The target is the U-box domain of rice U-box domain-containing protein 12.

Target sequence: IIPDEFRCPISLELMQDPVIVSSGQTYERSCIQKWLDSGHKTCPKTQQPLSHTSLTPNFVLKSLISQWCEANGIE

Starting nanobody, numbered sequentially along the chain: EVQLVESGGGLVQPGRSLTLSCAASGFISSISTMGWYRQAPGKQRELVAAINRRGTRYADSVKGRFTISRDNAKNSIYLQMNSLRPEDTALYYCAAFAFRDDRLYLYWGQGTQVTVSS

Predicted structure:
């Protein structure tokens, strides 16, 4: 029932702190940080090399997830 | 060390179905999320479907047509591909995320070719 776009591609869990990587894909911050800390420099979903490792908060998606959670009685 | 072996690819006509299989061996207890990626010539590799104990996820382009499933007794995942289209033509890879020694690894199979053509 959880929309796929609200779930992290690595963990398949609802994202609490969605962040955008340089490939344009969004992940849960802790998941993608673990990926990077493990020595990887690629986007897990596309396998494209990342041009940088900076993580940008995805506030629009976070807001949409929050609205969905509220509507469905989920924190 | 996780080994992934795919099978089930082939040449099919548009509108038909195929089932891909992937068997995992080795350090399978470290595997968390498994899935299927695909790569068409000249294109980036893309996630098609993923599964773990929490659920499943699909690329938008395959929703409603493809189904991923898991057989824990066989340490295998499957991809049922229905209503195949020429744009589904690609090399399909099984992949597995695994946690080992506080690190996250991604393991790949060798790939199985799916060609959708009349």
């Amino acid at each position: 029932i959880i929309p796929d776009e609200f779930r992290c591609p690595i963990s398949l869990e609802l994202m609490q702190d969605p962040v955008i990587v340089s490939s344009g894909q969004t992940y849960e911050r802790s998941c993608i940080q673990k990926w990077l800390d493990s020595g990887h420099k690629t986007c897990p979903k596309t396998q494209q090399p990342l041009s940088h490792t900076s993580l940008t908060p995805n506030f629009v998606l976070k807001s949409l997830i929050s609205q969905w959670c509220e509507a469905n009685g989920i924190e | 060390e996780v080994q992934l072996v795919e099978s089930g690819g082939g040449l099919v006509q548009p509108g038909r179905s195929l089932t891909l299989s992937c068997a995992a061996s080795g350090f399978i207890s470290s595997i968390s999320t498994m899935g299927w990626y695909r790569q068409a010539p000249g294109k980036q590799r893309e996630l098609v479907a993923a599964i773990n104990r929490r659920g499943t996820r699909y690329a938008d382009s395959v929703k409603g047509r493809f189904t991923i499933s898991r057989d824990n007794a066989k340490n295998s995942i499957y991809l049922q591909m229905n209503s195949l289209r020429p744009e589904d033509t690609a090399l399909y890879y099984c992949a597995a995320f695994a946690f080992r020694d506080d690190r996250l690894y991604l393991y790949w199979g060798q790939g199985t070719q799916v060609t959708v053509s009349s």

All structures and binding changes described here are computational predictions, not experimental observations.

## Mutant 1: L106F

What does an aromatic ring do at the binder's CDR3 position 106?

Prediction: L106F ranks far worse than the starting design, our first reference. Leucine rests against target W35, whereas the mutant cannot be placed reliably. The ring may not fit there.

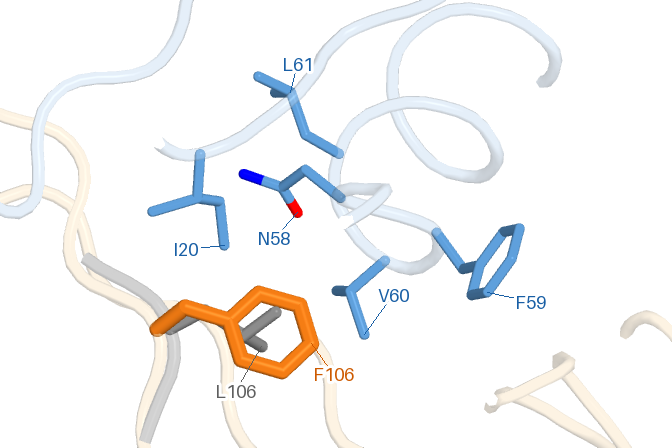
L106F near target I20, F59 and L61, with the old binder overlaid on the new pose (old side chain gray, new orange, target blue). Only one of the repeated predictions is pictured each time, with dashes for its possible hydrogen bonds; the description keeps to bonds found in a majority of the models.

## Mutant 2: R57E

How does a charge reversal in CDR2 fare?

Prediction: R57E underperforms in silico. Arginine touches target D4, P9 and L12 and hydrogen-bonds to the R7 backbone, despite the positive K45 nearby. The mutant's placement is uncertain, so its contacts cannot be compared.

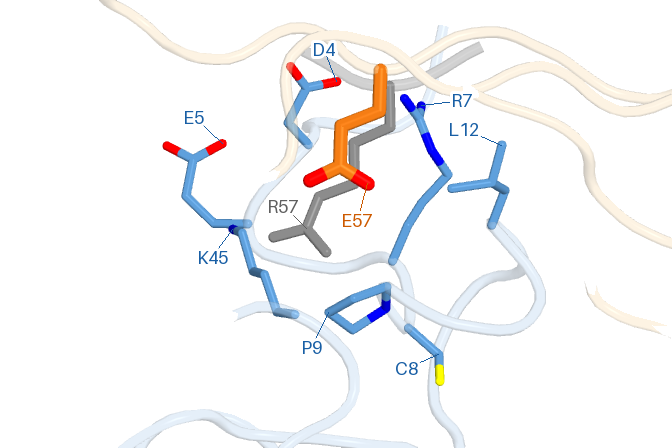
R57E with target D4, R7, P9, L12 and K45.

## Mutant 3: G55W

What if a CDR2 glycine becomes tryptophan?

Prediction: G55W is predicted to be beneficial and becomes the reference. Glycine only grazes target R7 and L12. Tryptophan lies against target I2 and L12 and hydrogen-bonds to E13, plausibly suiting a hydrophobic patch with a polar edge.

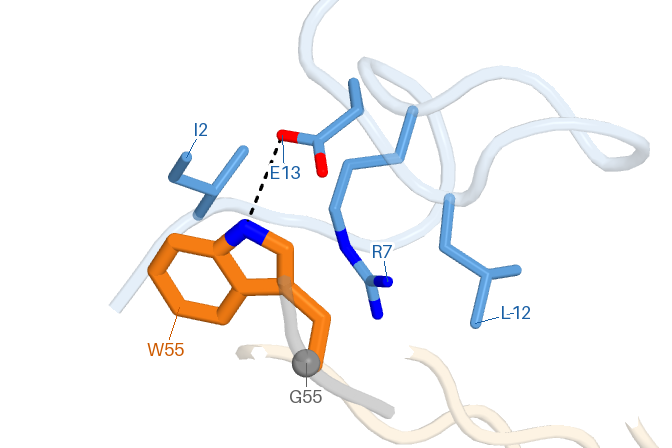
G55W with target I2, R7, L12 and E13.

## Mutant 4: W55K

How does lysine compare with the new tryptophan?

Prediction: W55K ranks worse. Lysine forms a salt bridge with target E13 but gives up I2 and L12, suggesting that a charge pair does not replace hydrophobic contact here.

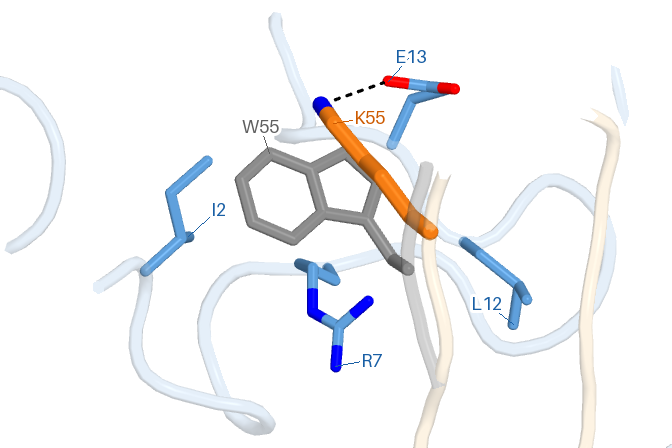
W55K with target I2, R7, L12 and E13.

## Mutant 5: R54H

What happens when the neighbouring arginine becomes histidine?

Prediction: R54H reduces predicted binding. Arginine forms a salt bridge with target E13, which the shorter, mostly uncharged histidine scarcely reaches. The bridge from binder D102 to target K34 also disappears.

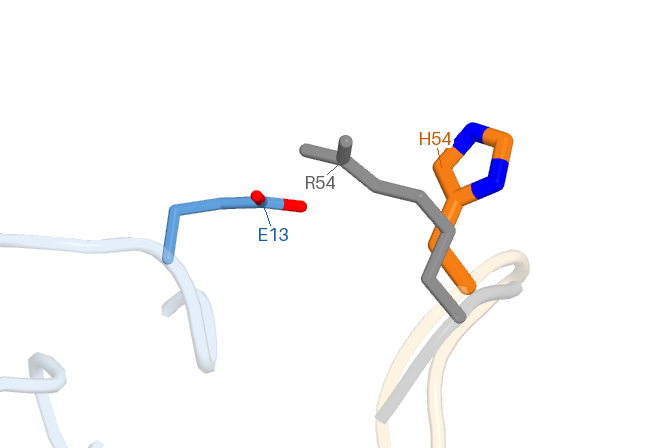
R54H with target E13.

## Mutant 6: N52S

Does a smaller polar residue matter at binder position 52?

Prediction: N52S is predicted to be neutral, and the reference stays. Serine keeps the contact with target L12 but loses hydrogen bonds to E13 and the S11 backbone, which therefore seem dispensable.

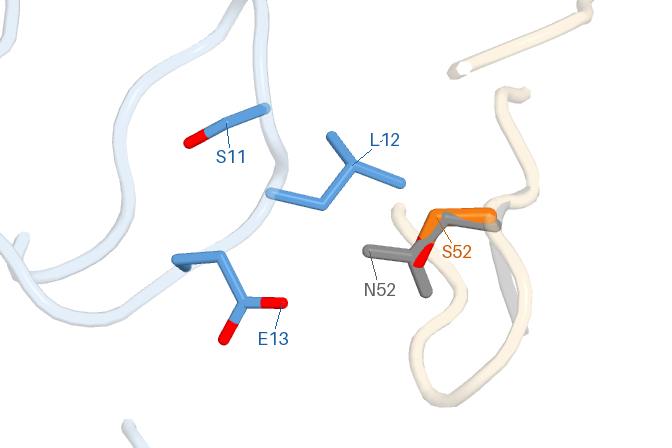
N52S with target S11, L12 and E13.

## Mutant 7: L104Y

What does tyrosine do at CDR3 position 104?

Prediction: L104Y is predicted to be severely damaging. Leucine nestles among target I10, K34 and W35, while its backbone hydrogen-bonds to S38 and H40. The mutant has no dependable binding geometry, perhaps because tyrosine is too bulky.

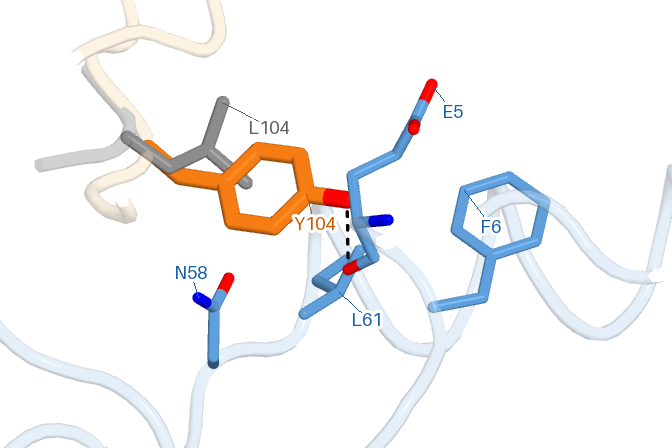
L104Y near target E5, F6, N58 and L61, with the old binder overlaid on the new pose.

## Mutant 8: L106M

How does flexible methionine fare at binder position 106?

Prediction: L106M leaves predicted binding essentially unchanged and is not kept. Like leucine, methionine touches target W35. The salt bridges from binder R54 and D102 vanish here too, so their loss alone may not explain the R54H result.

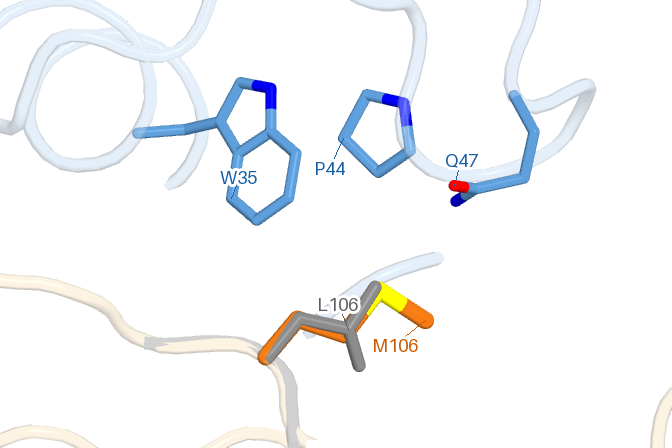
L106M with target W35, P44 and Q47.

## Mutant 9: A50L

What if a CDR2 alanine grows into leucine?

Prediction: A50L outperforms the reference in silico and is carried forward. Both residues contact target L12, but leucine probably covers it more fully. Among other shifts, binder Y37 now reaches target Q47, and binder R103 leans on target D37.

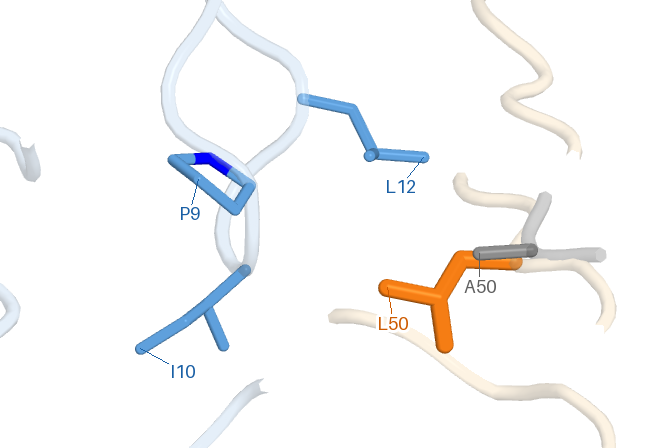
A50L with target P9, I10 and L12.

## Mutant 10: R103D

How does CDR3 respond to a negative charge at position 103?

Prediction: R103D ranks far worse. Arginine lies against target D37 and S38 and hydrogen-bonds to the D37 backbone. Aspartate might repel that acidic residue, although the mutant complex is too uncertain to show this.

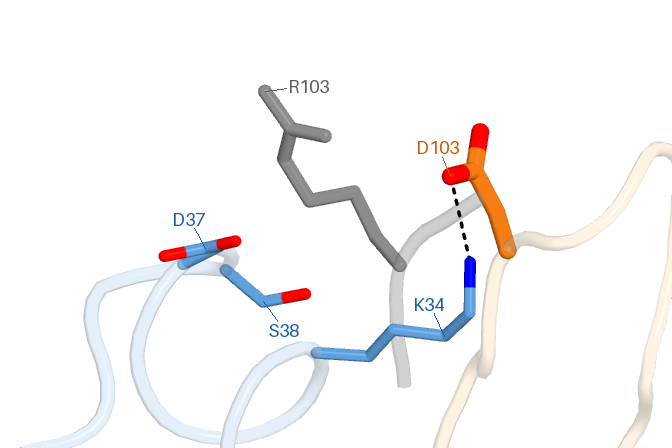
R103D with target K34, D37 and S38.

## Mutant 11: R103L

And what about leucine at the same position?

Prediction: R103L is predicted to be advantageous and joins the reference. Leucine retains contact with target D37 and S38 without the hydrogen bond, and binder D102 settles against target K34. Covering this helix surface apparently needs no positive charge.

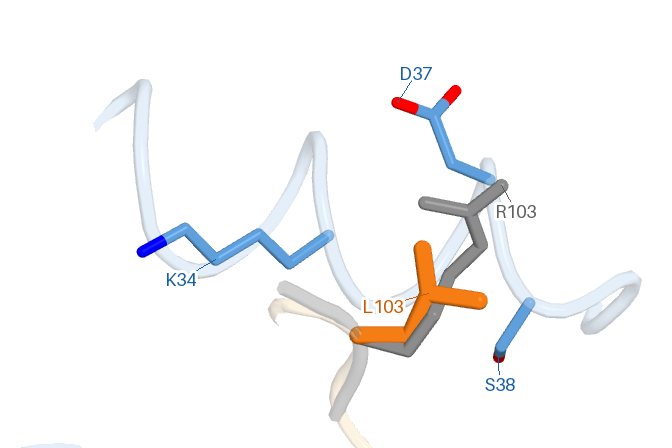
R103L with target K34, D37 and S38.

## Mutant 12: L50I

Does side-chain branching matter at binder position 50?

Prediction: L50I underperforms in silico. Isoleucine keeps target L12 and adds I10, but binder T33 loses target L12 and binder R57 loses target P9. Branching nearer the backbone may unsettle its neighbours.

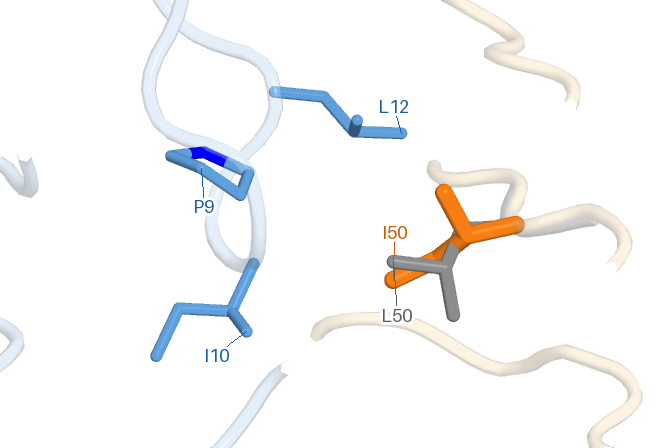
L50I with target P9, I10 and L12.

## Mutant 13: R57E

How does glutamate at position 57 fare in the updated reference?

Prediction: R57E again ranks worse. Glutamate gains a salt bridge with target R7, but loses arginine's hydrogen bond to that residue's backbone and its contact with P9. It also sits near target D4, where repulsion is plausible.

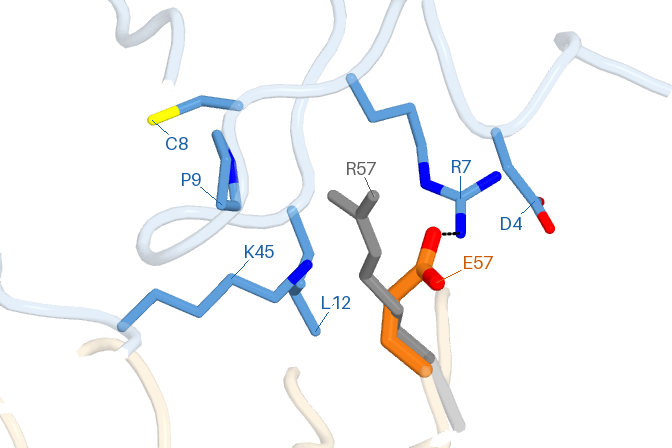
R57E with target D4, R7, P9, L12 and K45.

## Mutant 14: W55N

What does a small amide do at binder position 55?

Prediction: W55N is predicted to be tolerated, with about the same rank, and tryptophan stays. Asparagine gives up target I2 and E13, but still touches L12 and hydrogen-bonds to its backbone. Since glycine and lysine largely miss L12, engaging it may matter more than size.

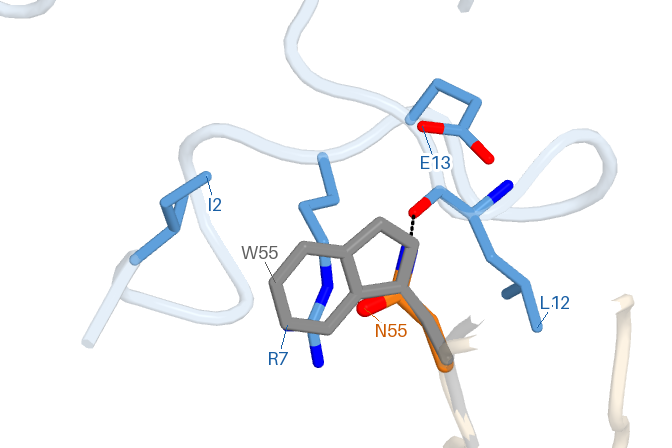
W55N with target I2, R7, L12 and E13.

## Mutant 15: L106F

How does phenylalanine at position 106 behave in this background?

Prediction: L106F is predicted to be strongly deleterious. The ring keeps leucine's contact with target W35 and adds Q47, but binder D102 loses target K34 and binder Y105 loses target S38. A rigid ring may displace CDR3 in a way that methionine largely avoids.

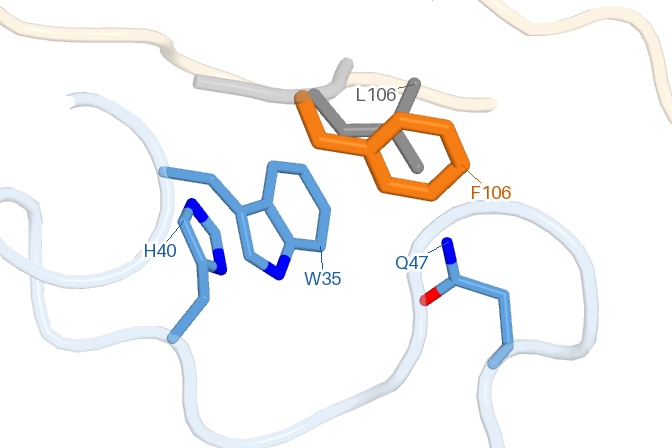
L106F with target W35, H40 and Q47.

## Mutant 16: R57I

What if binder position 57 turns hydrophobic?

Prediction: R57I sharply reduces predicted binding. Isoleucine touches target R7 and L12, but lacks the P9 contact and the hydrogen bond to the R7 backbone. The contacts do not explain why the penalty exceeds glutamate's.

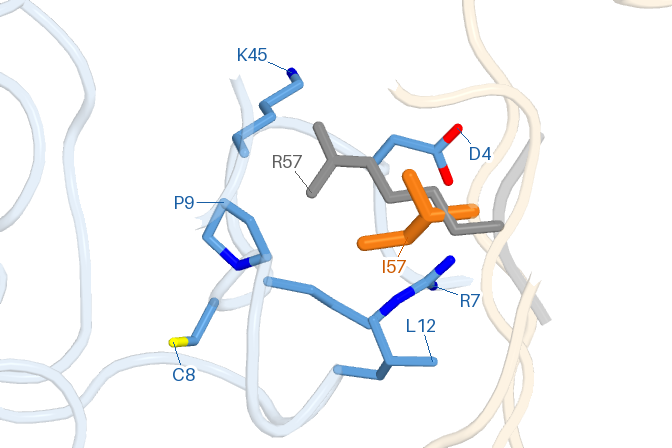
R57I with target D4, R7, P9, L12 and K45.

## Mutant 17: R57F

How does an aromatic side chain do there?

Prediction: R57F ranks worse. Phenylalanine rests against target K45, abandoning R7, P9 and L12. Every reliably modelled replacement loses the R7 backbone hydrogen bond and the P9 contact, suggesting that these underlie the preference for arginine.

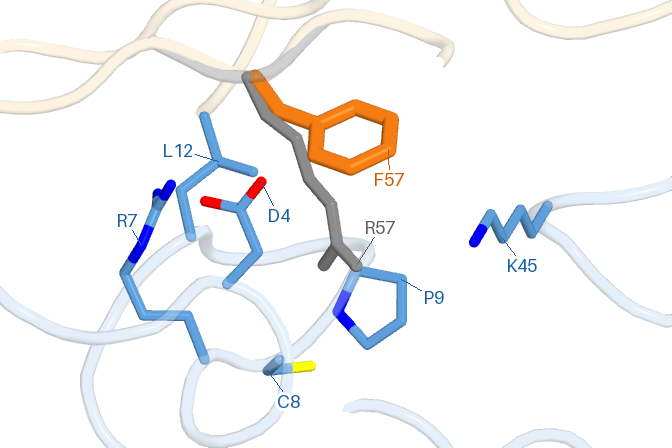
R57F with target D4, R7, P9, L12 and K45.

## The resulting design

The best design carries G55W, A50L and R103L. It ranks far better than the start, and its interface is predicted with confidence.

Final sequence: EVQLVESGGGLVQPGRSLTLSCAASGFISSISTMGWYRQAPGKQRELVALINRRWTRYADSVKGRFTISRDNAKNSIYLQMNSLRPEDTALYYCAAFAFRDDLLYLYWGQGTQVTVSS

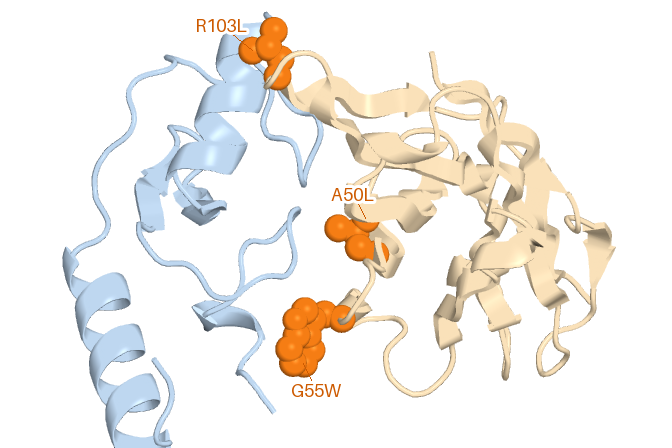
The final complex, with the target pale blue, the binder pale orange and the mutated side chains as orange spheres.

## What this target wants

The predictions favor covering two patches. The first is the target loop around L12, met by binder T33 and CDR2. Here they prefer leucine over alanine or isoleucine at binder position 50, and tryptophan or asparagine at 55, each combining contact with a hydrogen bond. Arginine is preferred at 57, where it reaches the target's backbone, and over histidine at 54. Position 52 accepts serine.

The second is the target helix from K34 to S38, met by CDR3. Leucine is favored at binder positions 103, 104 and 106, with methionine acceptable at 106. Binder F97 and F99 also touch this helix, and framework residues contact target D4, P44, Q47 and Q48, but their preferences are untested.

The predictions argue against aromatic rings at binder positions 104 and 106, aspartate at 103, lysine at 55, and glutamate, isoleucine or phenylalanine at 57. They favor well-fitting side chains that preserve neighbouring contacts over new salt bridges gained at those contacts' expense.